# Designing a minibinder for Gar1

The target is the H/ACA RNA-protein complex protein Gar1 from a Candidatus Bathyarchaeota archaeon.

Target sequence: MSDKKLIGKGLHKSKGNNNLVISLETETRLGQPVSDKNGKVIGKIFDVFGPIEAPFASIKLFEGVDIGKPEGKPVFLSDKPAKSDKRNKRRARKRRKSR

Starting binder: QPPVYYKKIKDYPVPPFEGKPWIIESETFKDENGNEVEGEKIILVFEFVDGRLVATLNGEEAEVLSYEREKTTFRVTIRSDDLGIILELEILFQ

Every structure and binding outcome here is a computational prediction, not a measurement.

## K to G at position 10, P to W at position 21

The first template (the best design so far) is the starting binder. Its K10 salt-bridges to target D47, rests on F49 and hydrogen-bonds to S58, while its P21 pairs backbones with target I52.

This mutant is predicted to weaken binding. G10 has no side chain to keep those contacts and W21 only grazes the target, so either change could be responsible.

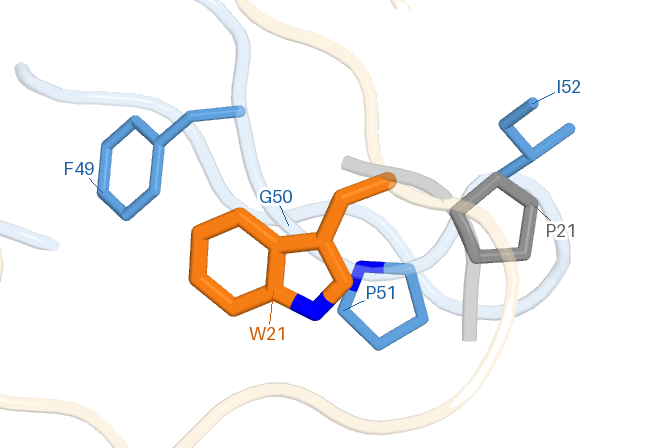
P to W at position 21 near target G50, P51 and I52, with the old side chain gray, the new orange and target residues blue. These views use one predicted model apiece and draw its polar contacts as dashes; the discussion ignores those that don't recur across predictions.

## K to R at position 10, I to D at position 23

Alongside the change at K10, this replaces binder I23, which lies against target I52 and hydrogen-bonds to G50 through its backbone.

The pair is expected to hurt. The binder shifts, and R10 sits away from target D47. D23 keeps the old contacts, though a charge probably suits I52 poorly.

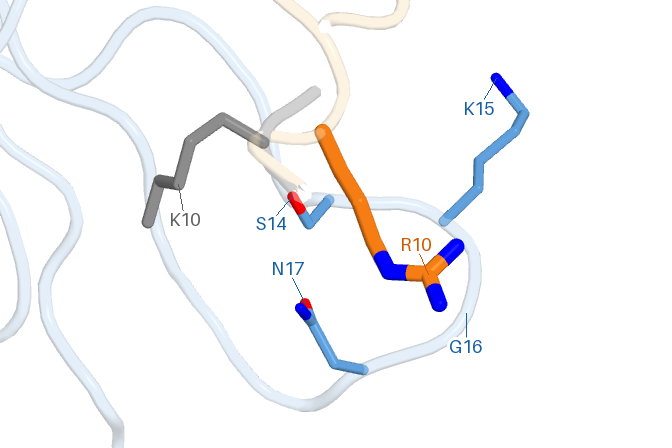
K to R at position 10, near target S14, K15, G16 and N17.

## E to D at position 25, E to G at position 36

Binder E25 touches target L30 and pairs backbones with V48. Binder E36 just brushes F46.

Binding is predicted to weaken sharply. D25 retains its contacts, but binder K8 and K10 lose their salt bridges to D47 as K7 gains one. Glycine may destabilize its strand, though the cause is unclear.

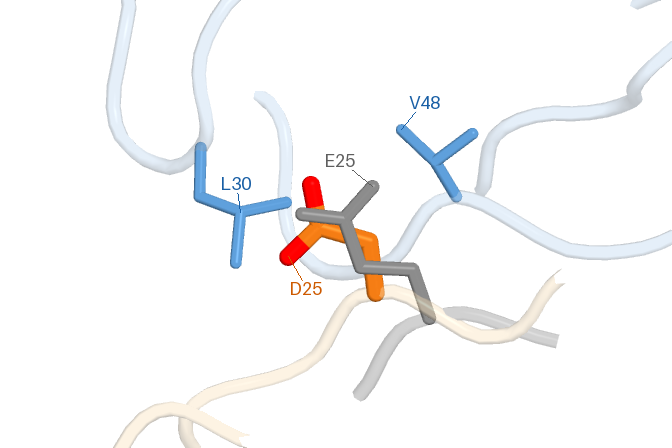
E to D at position 25, beside target L30 and V48.

## D to E at position 11, W to F at 22, I to T at 23, I to D at 24

Binder D11 hydrogen-bonds to the backbone of target K15. Binder W22, I23 and I24 cover the target stretch from F49 to I52.

These changes are expected to hurt badly, and no reliable complex emerges. Making a largely nonpolar contact strand more polar is a plausible cause.

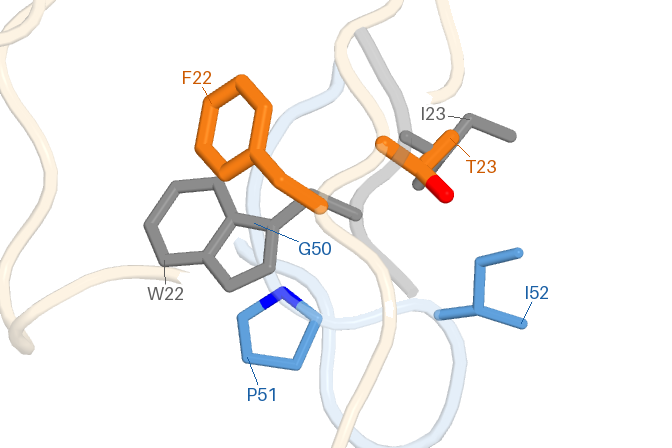
I to T at position 23 and W to F at 22, overlaid on the earlier pose near target G50, P51 and I52.

## K to Q at position 20, S to N at position 26

Binder K20 forms a salt bridge with target E53, and binder S26 skims L30 and D47.

Predicted binding weakens greatly, with no dependable pose. Glutamine cannot form that salt bridge, and asparagine is a poor strand former, but neither explanation is tested alone.

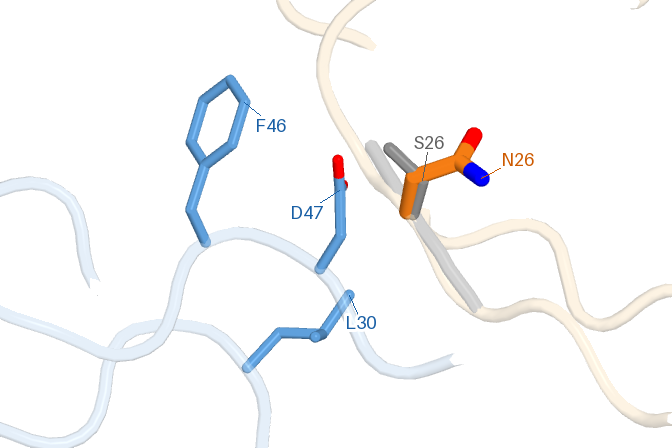
S to N at position 26, near target L30, F46 and D47.

## K to R at position 10, P to E at 13, I to L at 24, Q to E at 94

Besides K10, this replaces binder P13 (against target H12 and F56), I24 (against F49) and Q94 (grazing K15).

The combination is expected to hurt severely. The binder shifts, R10 and E94 find no steady partner, and E13 and L24 barely reach the target. Poorer coverage of its aromatic rings probably contributes.

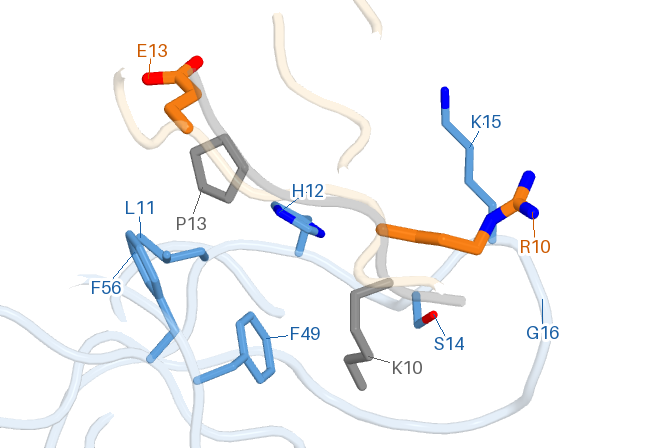
K to R at position 10 and P to E at 13, with target H12, K15, F49 and F56.

## E to M at position 25, K to E at position 30

Binder E25 sits against target L30, while binder K30 has no stable target contact.

This mutant is predicted to strengthen binding and becomes the template. M25 touches both L30 and V48, a natural setting for a nonpolar side chain, while E30 stays off the target. The binder's first strand also rearranges: K7 takes over target D47 from K8 and K10, and I9 settles on F49. Which change drives the gain is unresolved.

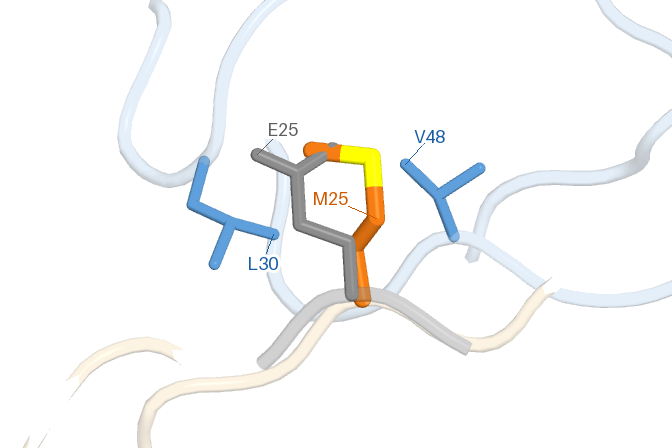
E to M at position 25, beside target L30 and V48.

## M to E at position 25, G to L at position 39

Binder M25, on target L30 and V48, reverts to glutamate. Binder G39 has no lasting contact.

Predicted binding is essentially unchanged, so the template stays. E25 loses the packing on V48 but keeps the backbone bond, and L39 remains off the target. Methionine therefore looks dispensable, unless L39 compensates.

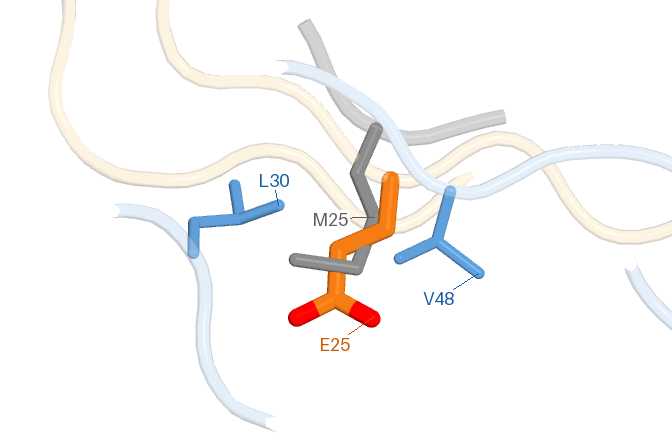
M to E at position 25, beside target L30 and V48.

## I to L at position 23, T to I at position 28

Binder I23 contacts target G50 and I52, and binder T28 leans on F46.

Together the changes are expected to hurt. Both new residues keep the same partners, so the contacts do not explain the loss.

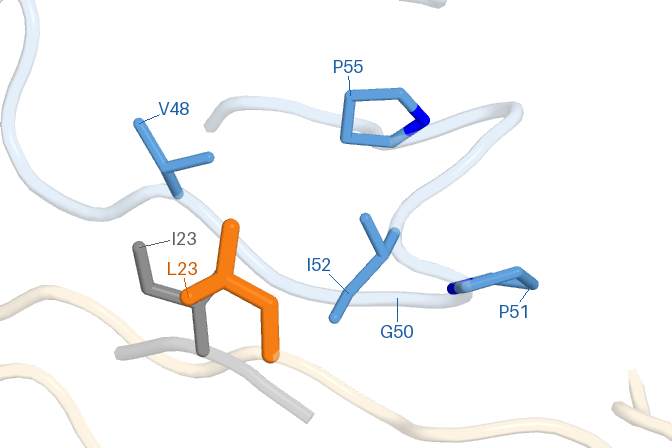
I to L at position 23, near target G50, P51 and I52.

## K to D at position 10, D to F at position 11

In this template, binder K10 has no steady partner, and binder D11 hydrogen-bonds to target H12 and S14.

The pair is predicted to strengthen binding and is carried forward. D10 touches target S14 and hydrogen-bonds to the K15 backbone. F11 takes over target F49 and F56 from binder Y12, which moves to H12. The gain plausibly comes from matching an acid to a loop's backbone and a ring to an aromatic patch.

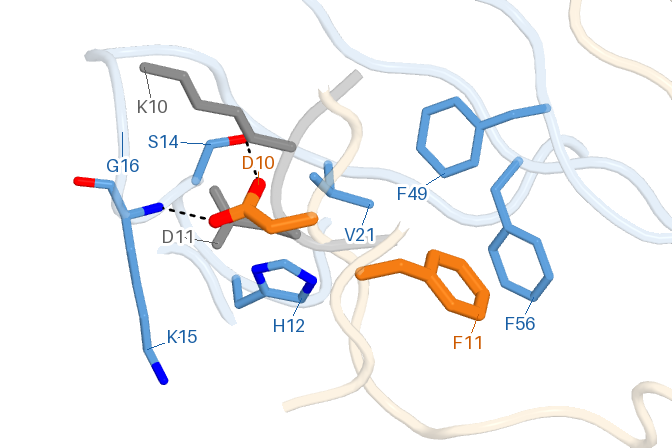
D to F at position 11 and K to D at 10, with target S14, K15, F49 and F56.

## K to E at position 20, I to V at position 24

Binder K20 now lacks a stable contact, while binder I24 rests on target F49.

Little difference in binding is predicted, and neither change is kept. E20 grazes target P51, and the shorter V24 only skims V48 and F49. With binder F11 covering F49, the larger side chain may be unnecessary.

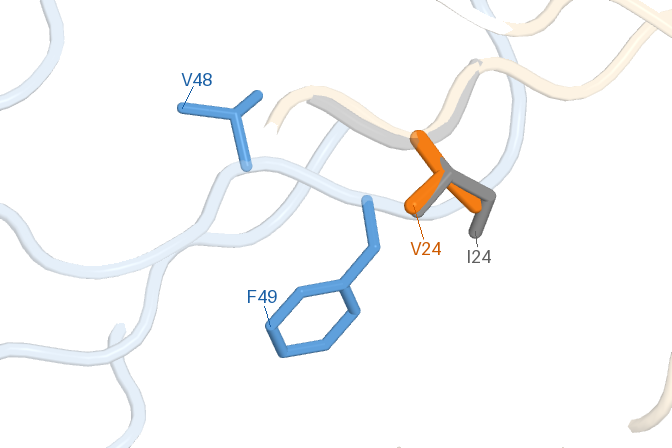
I to V at position 24, near target V48 and F49.

## K to V at position 8, I to V at position 23

Binder K8 no longer holds the target, whereas binder I23 still engages G50 and I52.

This mutant is expected to hurt a great deal. It yields no trustworthy pose, so there are no new contacts to explain why.

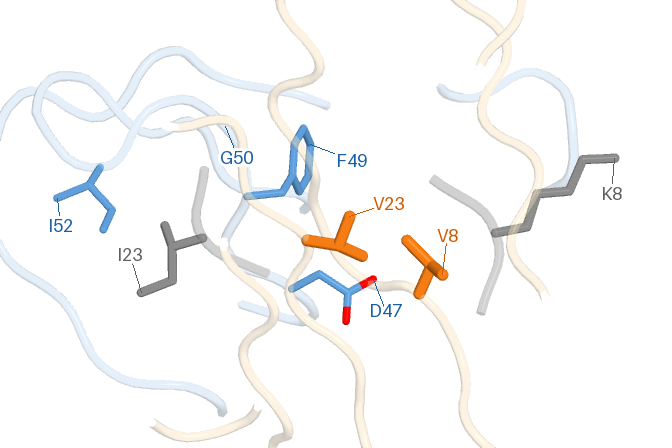
I to V at position 23 and K to V at 8, overlaid on the earlier pose near target D47, F49, G50 and I52.

## D to Y at position 10, F to L at 11, I to L at 23, I to R at 24

Binder D10 holds the target's K15 loop, F11 covers F49 and F56, I23 meets I52, and I24 meets F49.

Much weaker binding is predicted. In a shifted pose, Y10 loses the loop hydrogen bond, L11 loses F56 and L23 loses I52. R24 gains a salt bridge to target D47, apparently too little to compensate.

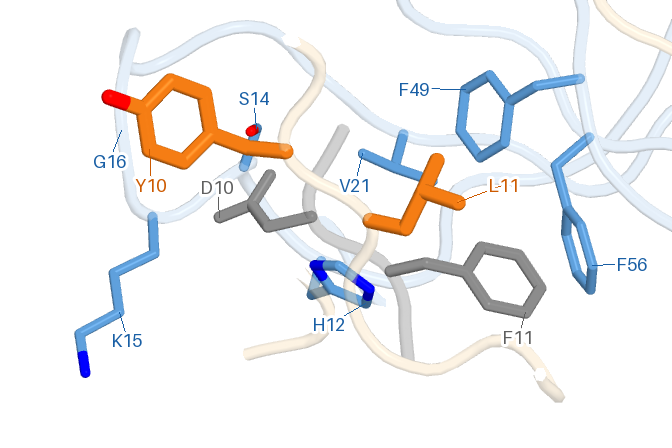
D to Y at position 10 and F to L at 11, with target K15, G16, F49 and F56.

## I to V at positions 23 and 24

These binder isoleucines lie on target I52 and F49, respectively.

Shortening both is expected to make no real difference, and the template stands. V23 keeps its contacts, while V24 loosens from F49. Since valine is tolerated at 23 here, K to V at position 8 becomes the likelier cause of that earlier collapse.

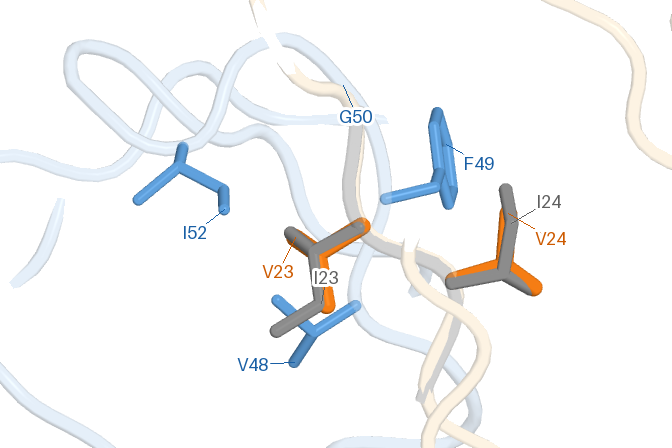
I to V at positions 23 and 24, near target V48, F49, G50 and I52.

## D to E at position 10, K to E at 20, I to V at 24, E to M at 47

Binder D10 touches target S14 and K15, and binder I24 touches F49. Binder K20 and E47 have no steady partners.

This set is expected to help and becomes the template. The longer E10 hydrogen-bonds to the backbones of both target K15 and G16. Binder Y12 also gains K15, I23 gains F49, and E20 rests on P51. The changes at 20 and 24 were neutral together, so E10's reach is a likely contributor, although the noncontacting M47 cannot be excluded.

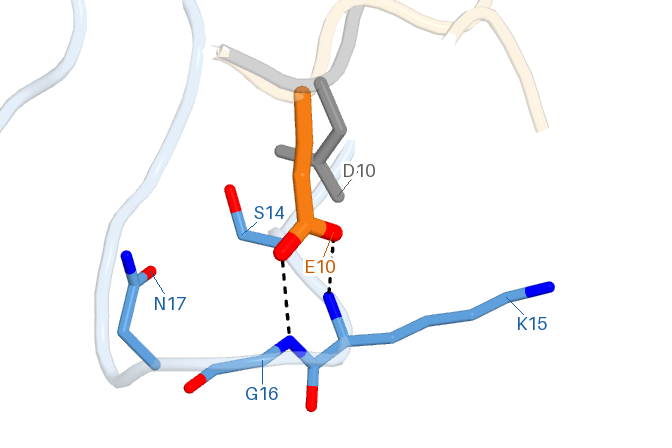
D to E at position 10, beside target S14, K15, G16 and N17.

## K to R at position 7, E to L at position 27

Binder K7 salt-bridges to target D47, and binder E27 lies against L30.

The prediction is for greatly weakened binding, in a different pose. R7 keeps the salt bridge and adds target F46, but L27 loses contact. Either change could have upset the docking.

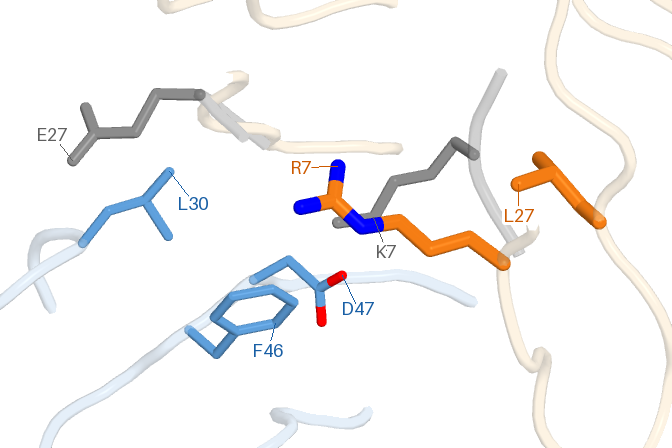
K to R at position 7 and E to L at 27, with target L30, F46 and D47.

## E to K at position 10, V to I at position 24

Binder E10 grips the target loop from S14 to G16, while binder V24 skims V48 and F49.

This mutant is predicted to weaken binding. I24 regains F49, but K10 keeps only the bond to K15, and binder Y12 lets go of K15. Isoleucine and valine seemed interchangeable earlier, which points to the lysine, perhaps a poor match for a loop carrying its own positive charge.

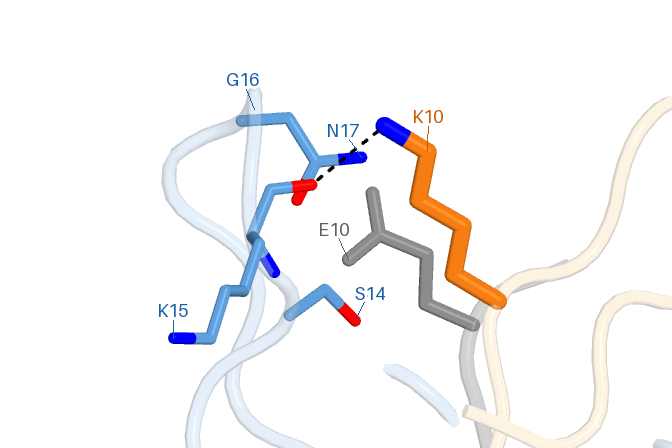
E to K at position 10, beside target S14, K15, G16 and N17.

## The final design

The best design is the template with E10, F11, E20, V24, M25, E30 and M47. Its modelled interface is confident, and it is predicted to bind far more strongly than the starting binder.

Final sequence: QPPVYYKKIEFYPVPPFEGEPWIVMSETFEDENGNEVEGEKIILVFMFVDGRLVATLNGEEAEVLSYEREKTTFRVTIRSDDLGIILELEILFQ

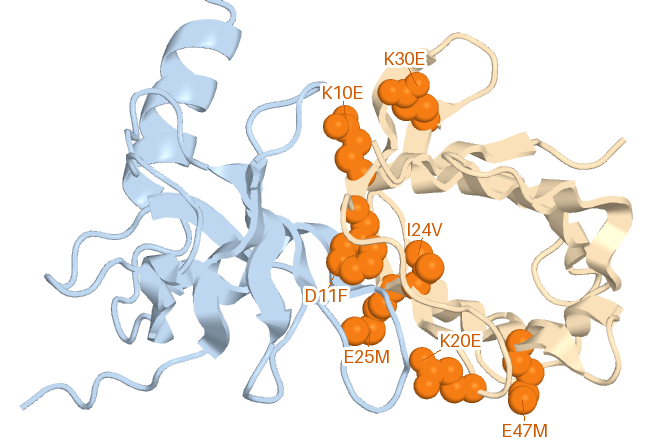
The final complex, with the target pale blue, the binder pale orange and changed side chains as orange spheres.

## What Gar1 wants from a binder

The predictions favor a binder strand that pairs with the backbone of target V48, G50 and I52, through binder positions 25, 23 and 21. They favor keeping P21 and W22, with isoleucine or valine at 23 and 24. Position 25 accepts methionine or glutamate.

They also favor an aromatic residue at binder position 11 over target F49 and F56, supported by I9, and an acid at 10, probably glutamate, facing the S14 to G16 loop. Binder Y12 meets target H12 and K15, K7 pairs with D47, E27 rests on L30, and T28 on F46.

Mutants with charged residues at 23 or 24, leucine at 23, or glycine, arginine or tyrosine at 10 all have weaker predicted binding. Replacing K7, K8, S26 or E27 also looks risky. Each of these changes came with others, so treat them as warnings rather than firm rules.